The target is a helix-turn-helix domain-containing protein from Rhizobium, possibly a single domain of it, with the sequence: MVSGKRIALAPIEMRILRFLFEKQGQIGTREQLIEGVWPDPHAVESRTVDVHIGRLRRAFAGLRNLRIRTAYGAGYALDTTIVLPMS

The starting binder is a nanobody (VHH) of 124 residues, with the sequence: QVQLQESGGGLVQPGSSLRLSCAASGFPDSPYIDHWVRQAPGKGPEWVSSINSKGNIINYATSVKGRFSISRDNPSKTLYLQMNSLRPEDSAVYYCARIDLIDVPGNIYIEFYRGQGTQVTVSS

The predicted pose of the binder on its target:
Amino acid sequence: MVSGKRIALAPIEMRILRFLFEKQGQIGTREQLIEGVWPDPHAVESRTVDVHIGRLRRAFAGLRNLRIRTAYGAGYALDTTIVLPMS
Amino acid sequence: QVQLQESGGGLVQPGSSLRLSCAASGFPDSPYIDHWVRQAPGKGPEWVSSINSKGNIINYATSVKGRFSISRDNPSKTLYLQMNSLRPEDSAVYYCARIDLIDVPGNIYIEFYRGQGTQVTVSS
């Protein structure tokens, strides 16, 4: 059984999503995201991460299977939900 | 076509062990996370465990930690759940599930796959 969602994302948001997906719900700190996602981490402020997370959250609006969770003071995580059939 | 197929369920006594298998076929080469989820009669689904495609990040629900072990054999494309010290509350249909992230130009596809389930019953 297959269920899929198509999400249009800019390249930075695609990289953030993949980074958090591979963390399997573990927190990705802002520092880890900057180092893992941006080609030049030295040119990126911590607030820039928050802006891109905001865009990614809007892209997920209306989806039940995906949420970005804020870990206050630490960073962000991607939560996924598996839907099972009744009976 | 893509397929996940569970096996290894059965009727066992409390304290017993079972090993569930999930054979994966027809999937593209892309990063994924495999999961075991279970559903007891009249209850909502409960996530049990997850493992990434590399096998290096593993998570468990607190209700099974220390008793269950998730693993995979990448050459045979098989996911396993070793269940030890089984209790009556572990009785459920167990499903394997996969979440793929598939990059394409300008888009990402997030695909959710699920098997048919295998019944585990723990009863004296």
């Amino acid at each position: 059984m297959v269920s899929g969602k198509r999400i249009a994302l800019a390249p930075i948001e695609m990289r953030i999503l993949r980074f958090l997906f591979e963390k399997q719900g573990q927190i990705g700190t802002r520092e880890q995201l900057i180092e893992g996602v941006w080609p030049d981490p030295h040119a990126v402020e911590s607030r820039t991460v928050d802006v891109h997370i905001g865009r990614l959250r809007r892209a997920f609006a209306g989806l039940r299977n995906l949420r970005i969770r804020t870990a206050y003071g630490a960073g962000y995580a991607l939560d996924t939900t598996i839907v099972l059939p009744m009976s | 076509q893509v397929q996940l197929q569970e096996s290894g369920g059965g009727l066992v006594q409390p304290g017993s062990s079972l090993r569930l298998s999930c054979a994966a076929s027809g999937f593209p080469d892309s990063p994924y996370i495999d999961h075991w989820v279970r559903q007891a009669p009249g209850k909502g689904p409960e996530w049990v465990s997850s493992i990434n495609s590399k096998g290096n990040i593993i998570n468990y629900a607190t209700s099974v930690k220390g008793r269950f072990s998730i693993s995979r054999d990448n050459p045979s494309k098989t996911l396993y759940l070793q269940m030890n010290s089984l209790r009556p509350e572990d009785s459920a249909v167990y499903y394997c599930a996969r979440i793929d992230l598939i990059d394409v130009p300008g888009n990402i596809y997030i695909e959710f796959y699920r098997g048919q389930g295998t019944q585990v019953t723990v009863s004296s």

Residues are numbered sequentially along each chain, not by an antibody scheme. The structures and the effects of all edits come from computation rather than experiment.

The site combines strands, a helical face and loops. Binder I108, I110 and F112 in CDR3, followed by framework R114, pair backbone to backbone with target I7, K5, S3 and M1, as neighbouring strands do in a sheet. Earlier in CDR3, I99 and L101 meet the target helix that carries L17 and F21, and D103 forms a salt bridge with target R18. CDR2 gathers around target Q24, while binder H35, A97 and several framework residues cover target I82 and L84. Each design is an edit of the best binder so far, called the baseline, and is compared with it.

The binder is modified through L101E, and its predicted affinity for the target falls. In the baseline, this CDR3 leucine lies against L17 and F21 of the target helix. The variant cannot be placed on the target with confidence, so its contacts are unknown. A charged carboxylate is probably a poor partner for two nonpolar side chains, which cannot replace the water it would have to shed.

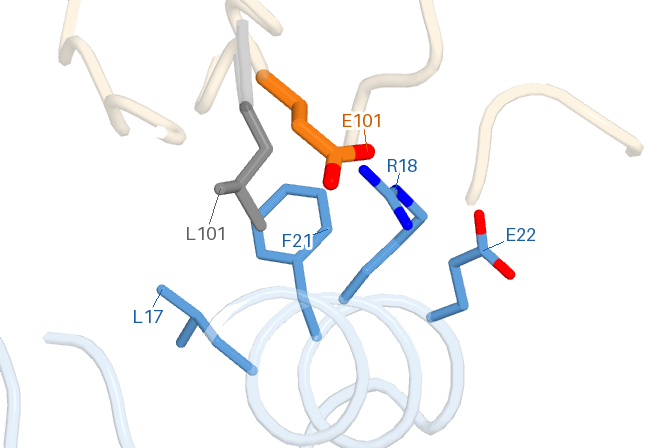
L101E is laid onto the earlier design's pose, with the old side chain in gray, the new one in orange and target L17, R18, F21 and E22 in blue. Throughout, dashed lines are the polar contacts of just the one model drawn; the text follows the consensus of the predictions, so the two can differ.

In silico, the affinity of the L101G design declines sharply relative to the baseline. Glycine removes the side chain that covers target L17 and F21, and again no reliable bound arrangement emerges. Since no charge is introduced, the loss of nonpolar contact is a likely cause, perhaps compounded by a more flexible CDR3.

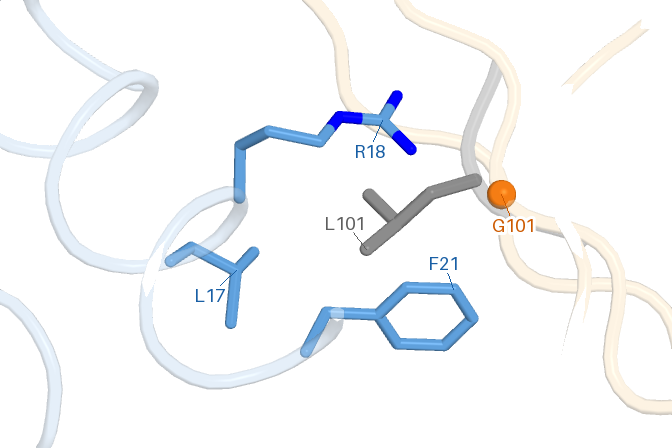
L101G is shown with target L17, R18 and F21.

Relative to the baseline, F112Q is predicted to make the nanobody a poorer binder. This CDR3 phenylalanine shares a backbone hydrogen bond with target S3 and rests against target S3 and N65. Glutamine keeps the bond but loses the packing, which suggests that the broad aromatic ring adds something that strand pairing alone does not supply.

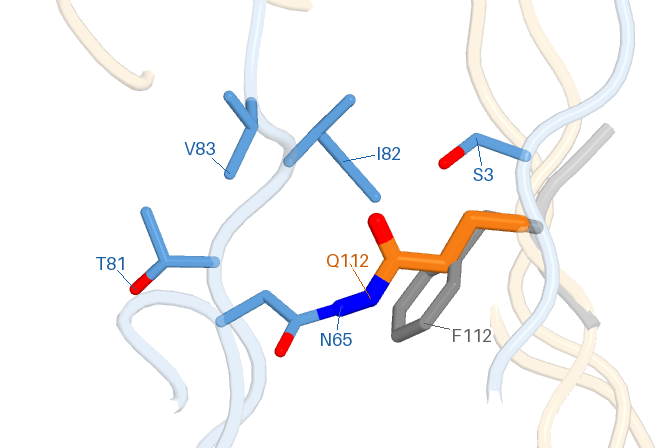
F112Q is shown with target S3, N65, T81, I82 and V83.

With the L101I edit, the binder's computed affinity holds steady. Isoleucine preserves the contacts with target L17 and F21 and adds packing and a backbone hydrogen bond to target R18, while binder N107 loses touch with target A8. Set beside glutamate and glycine, this implies that the position needs nonpolar bulk but tolerates a change in branching. The baseline keeps leucine.

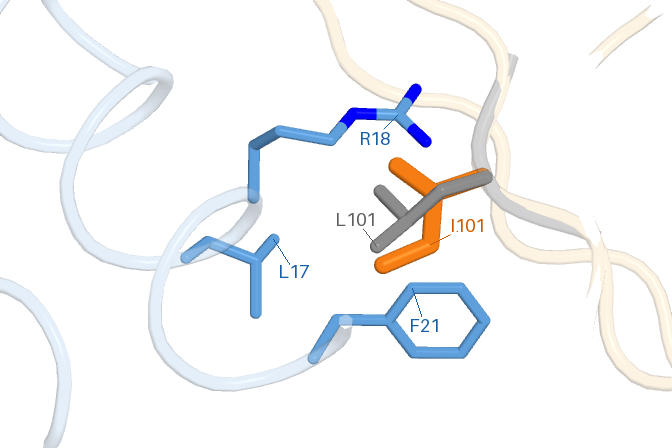
L101I is shown beside target L17, R18 and F21.

The modelled affinity of the G106E design is on par with the baseline. The CDR3 glycine only grazes target A8 and L9, whereas glutamate makes a backbone-to-backbone hydrogen bond with L9. Elsewhere, binder P45 gains target V83, but binder A97 and R114 lose target I82 and P85, respectively. The gains and losses may cancel, and the edit is not retained.

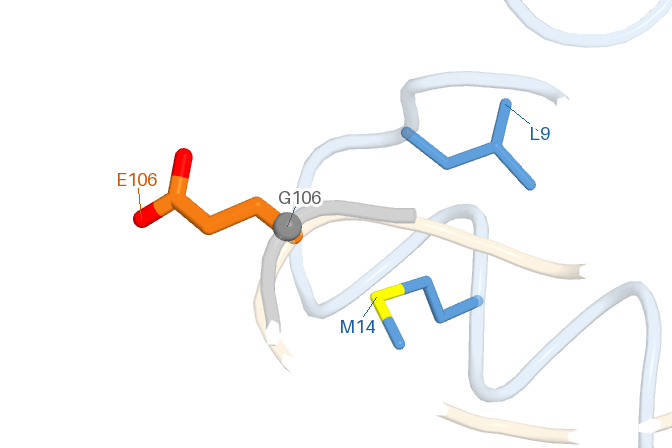
G106E is shown with target L9 and M14.

Compared with the baseline, Y32W gives an equivalent binder in the predictions. Both tyrosine and tryptophan at this CDR1 position make only marginal contact with target F21, so the larger ring seems to find little more to cover. Binder I33, W47 and L101 pick up contacts, while framework V37 and P45 lose theirs on the target's I82 and L84 patch. Tyrosine stays.

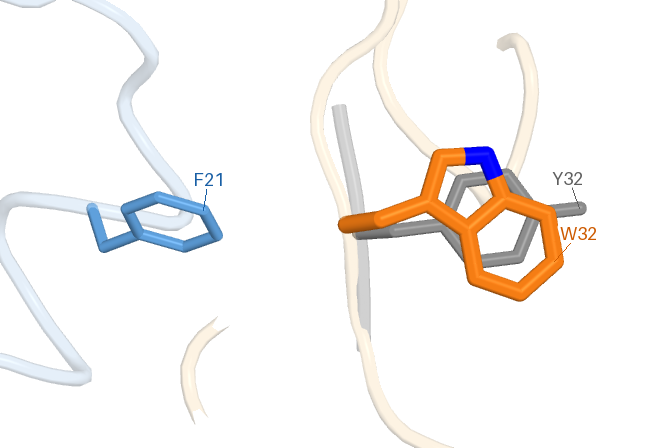
Y32W is shown next to target F21.

When the binder is modified through N52T, its predicted affinity is essentially unchanged. In CDR2, asparagine lies against target Q24 and bonds to it through the backbone; threonine keeps only the packing. Contacts also shift elsewhere, appearing at target T80 and T81 and thinning at target I82 and P85. The hydrogen bond appears dispensable in this setting, but the edit brings no advantage and is set aside.

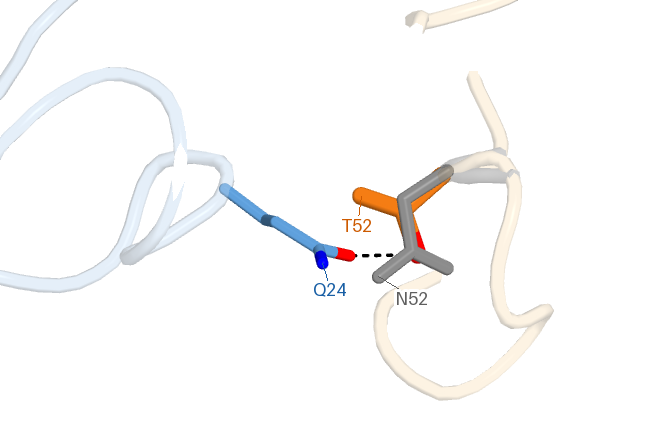
N52T is shown with target Q24, the old binder laid onto the new pose.

In silico, the affinity of the Y113K design improves over the baseline. At the end of CDR3, lysine contacts target V2 just as tyrosine does, and binder E111 now reaches V2 as well. The methylene groups of lysine can lie against a valine while its charge stays in water. It may also help to position E111, two residues away on the same face of the strand, although that is an inference. Y113K is carried forward.

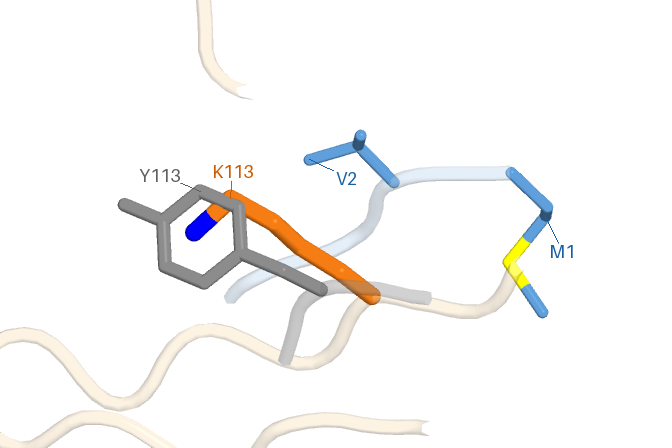
Y113K is shown with target M1 and V2.

Against this new baseline, I57L is expected to bind about equally well. Either CDR2 residue touches target Q24 and makes a backbone hydrogen bond to it, and leucine also reaches target K23. The two side chains match in size and nonpolar character, and the added contact evidently counts for little. Isoleucine is kept.

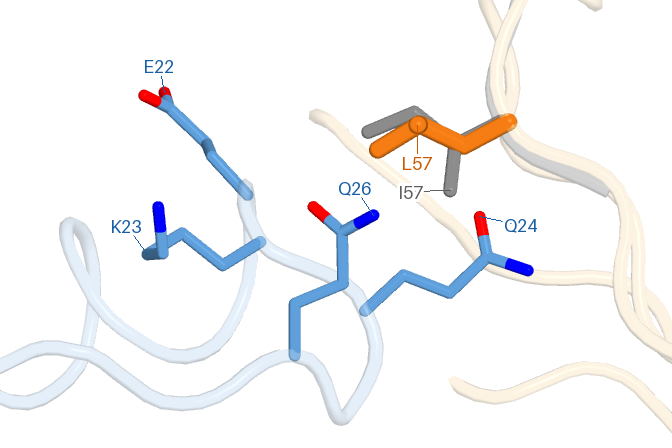
I57L is shown with target E22, K23, Q24 and Q26.

The binder is next modified through N107G, and its predicted affinity rises. The CDR3 asparagine lies along target R6, I7 and A8 and hydrogen-bonds to the A8 backbone, whereas glycine scarcely meets the target. Its neighbours gain, however: binder G106 pairs with the backbone of target L9, and binder D103 settles against target M14. Glycine plausibly gives the loop the room or backbone freedom to fit more closely, outweighing the contacts surrendered. N107G joins Y113K in the baseline.

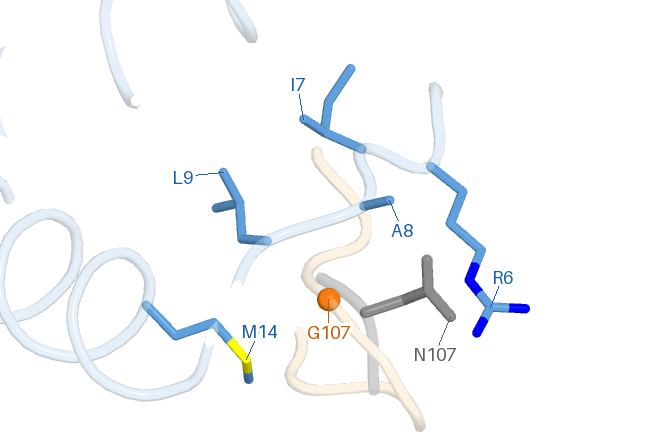
N107G is shown with target R6, I7, A8, L9 and M14.

The computed affinity of the Y109W design is level with the baseline. Both aromatic residues lie over target G4, K5 and R6 from within the paired stretch of CDR3, so tyrosine seems large enough for this surface. Binder I33 and W47 gain contacts at target T80 and T81, while binder V37 and A97 lose target I82. The edit is not adopted.

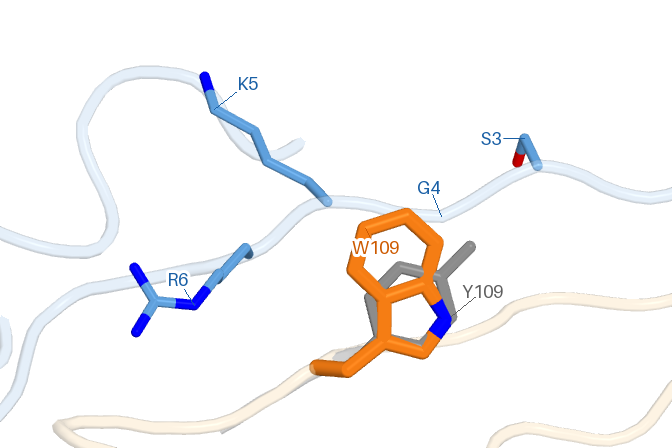
Y109W is shown with target S3, G4, K5 and R6.

Relative to the baseline, V104E yields a binder of equivalent predicted strength. The CDR3 valine touches target R6, and glutamate keeps that contact while adding a salt bridge. The attraction may be offset by the cost of partly dehydrating and ordering two flexible, charged side chains, as is common at protein surfaces. Valine remains.

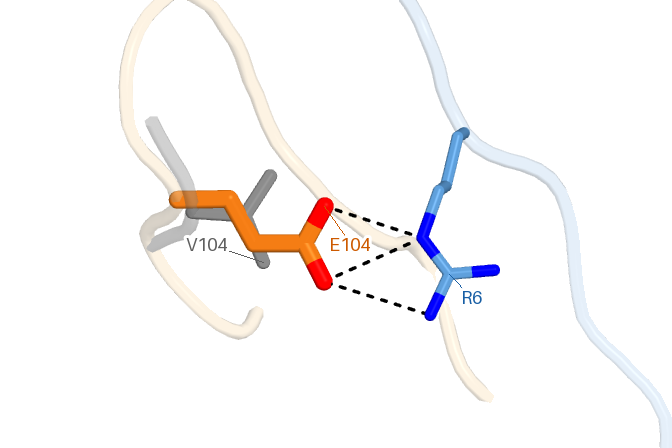
V104E is shown beside target R6.

With the P105Y edit, the binder's modelled affinity rises. Proline at this CDR3 position makes a backbone hydrogen bond to target R6, while tyrosine only brushes that residue, so the contacts do not explain the gain. One possibility is that releasing the proline's constraint on the backbone lets the loop relax. P105Y is carried forward with N107G and Y113K.

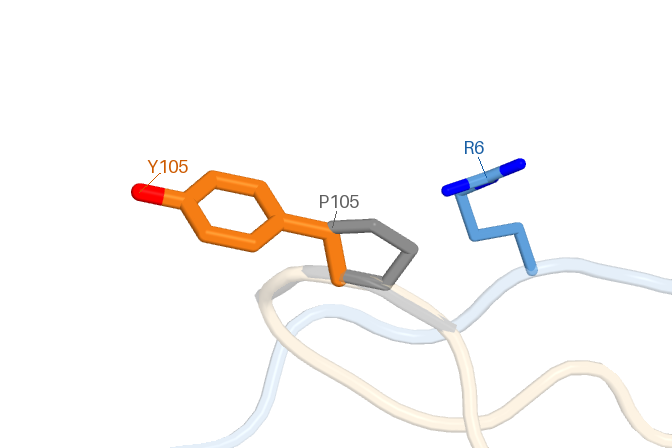
P105Y is shown with target R6.

In silico, the affinity of the G107V design declines steeply from the baseline. Glycine sits at the edge of contact with target I7, A8, L9 and M14, whereas valine leans on target R6. Binder V104 loses its own contact with R6, and the hydrogen bonds from binder L101 to target R18 and from binder H35 to target T80 disappear. New contacts by binder P31 and I57 do not compensate. A branched side chain probably disfavors the loop shape that glycine allows.

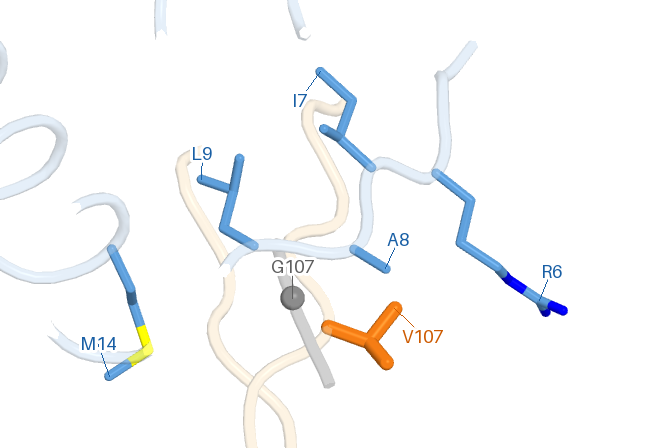
G107V is shown among target R6, I7, A8, L9 and M14.

Compared with the baseline, E111S is predicted to make a poorer binder. The CDR3 glutamate rests on target V2, but the shorter serine loses that contact and only skims target S3 and G4. The hydrogen bond between binder H35 and target T80 is also lost. The result fits a useful role for the V2 contact, although this edit cannot separate side-chain length from charge.

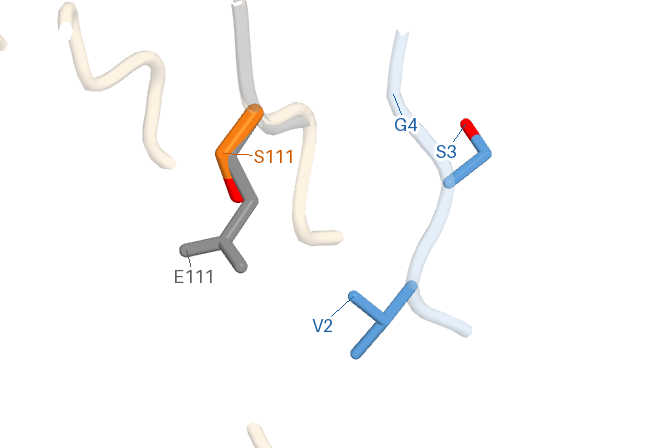
E111S is shown with target V2, S3 and G4.

When the binder is modified through G107D, its predicted affinity falls by a large margin. Unlike glycine, aspartate packs against target R6, I7 and A8, and it forms a salt bridge with R6. Binder P31, I57 and I108 gain contacts too. Yet the backbone hydrogen bonds from binder G106 to target L9 and from binder L101 to target R18 are lost. Asparagine, valine and aspartate all fare worse than glycine, which suggests that loop geometry matters more here than direct contact.

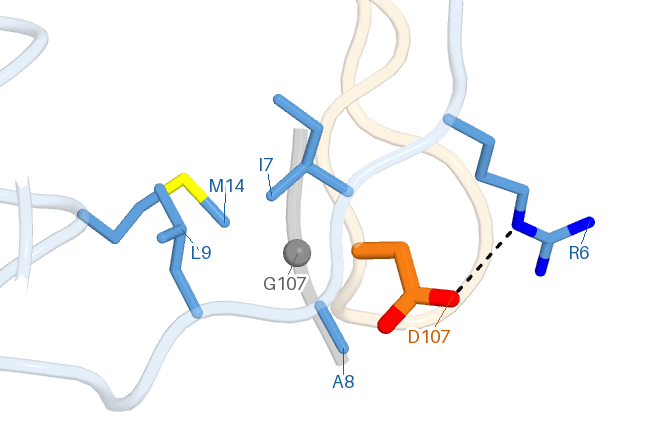
G107D is shown with target R6, I7, A8, L9 and M14.

The computed affinity of the K113Y design drops far below the baseline. The restored tyrosine still touches target V2, but binder I99 loses target F21 and binder Q39 loses target L84. Binder P45 gains target V83 and M86, and binder N52 changes how it bonds to target Q24. The reversal supports the preference for lysine in a second sequence background. Because the local contact is the same, the effect may act through the seating of the whole binder.

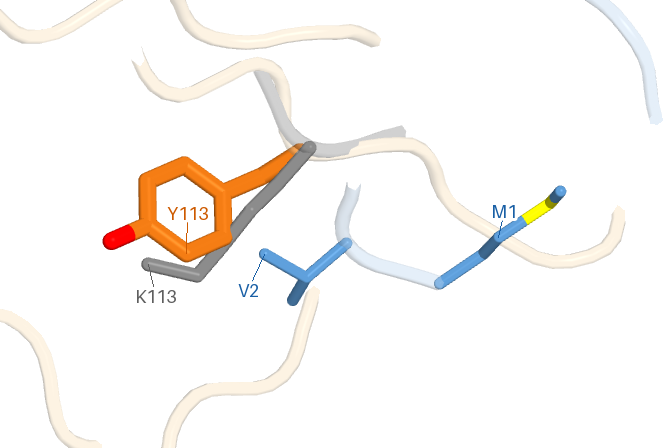
K113Y is shown beside target M1 and V2.

Relative to the baseline, N52R is expected to make the nanobody a weaker binder. Arginine retains the backbone hydrogen bond to target Q24, adds packing on target E22 and Q24, and bonds to the E22 backbone. Away from CDR2, binder P45 gains target M86, but binder Q39 and F112 lose target L84 and N65. Since the small threonine is tolerated in an earlier baseline, the long arginine may win its local contacts at the expense of the fit elsewhere.

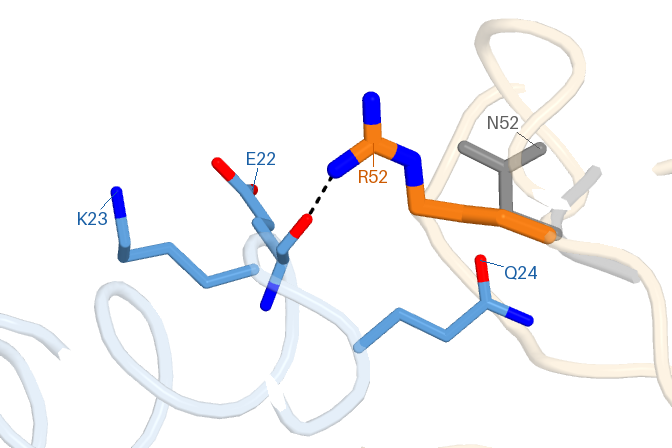
N52R is shown with target E22, K23 and Q24.

The best design overall carries P105Y, N107G and Y113K, all in CDR3. It is predicted to bind far better than the starting nanobody, and its interface is modelled with confidence.

Its sequence is: QVQLQESGGGLVQPGSSLRLSCAASGFPDSPYIDHWVRQAPGKGPEWVSSINSKGNIINYATSVKGRFSISRDNPSKTLYLQMNSLRPEDSAVYYCARIDLIDVYGGIYIEFKRGQGTQVTVSS

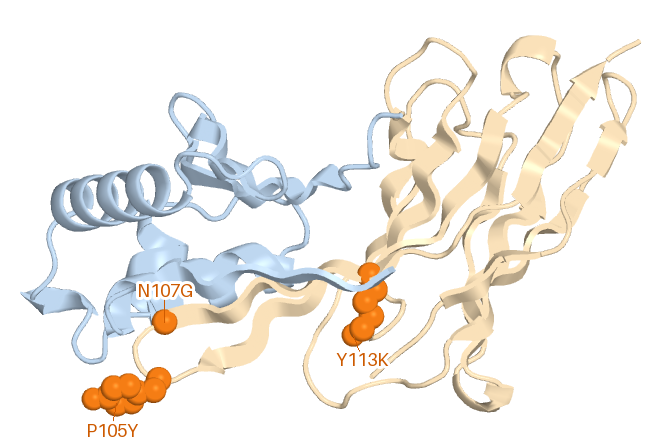
The whole final complex is shown with the target in pale blue, the binder in pale orange and the side chains that differ from the start as orange spheres.

Taken together, the predictions favor a binder that pairs with the target's first strand through the backbones of I108, I110, F112 and R114, and extends that pairing to target L9 through G106. Along this stretch of the binder, they accept either tyrosine or tryptophan at 109 and prefer glutamate to serine at 111, phenylalanine to glutamine at 112, and lysine to tyrosine at 113. Target L17 and F21 call for an aliphatic residue, leucine or isoleucine, at binder position 101. The intervening loop does best with glycine at 107 and with tyrosine rather than proline at 105. The modelled interface also includes the salt bridge from binder D103 to target R18 and the framework's cover of target I82 and L84, although no edit tests these directly. Near target Q24, compact polar residues suit binder position 52.

The predictions argue against a negative charge or a missing side chain at 101, anything tried other than glycine at 107, and arginine at 52. Larger rings at 32 and 109 and a salt bridge from 104 to target R6 bring no computed benefit. What they favor is a well-seated CDR3 backbone and covered nonpolar surfaces, more than additional contacts at any single residue.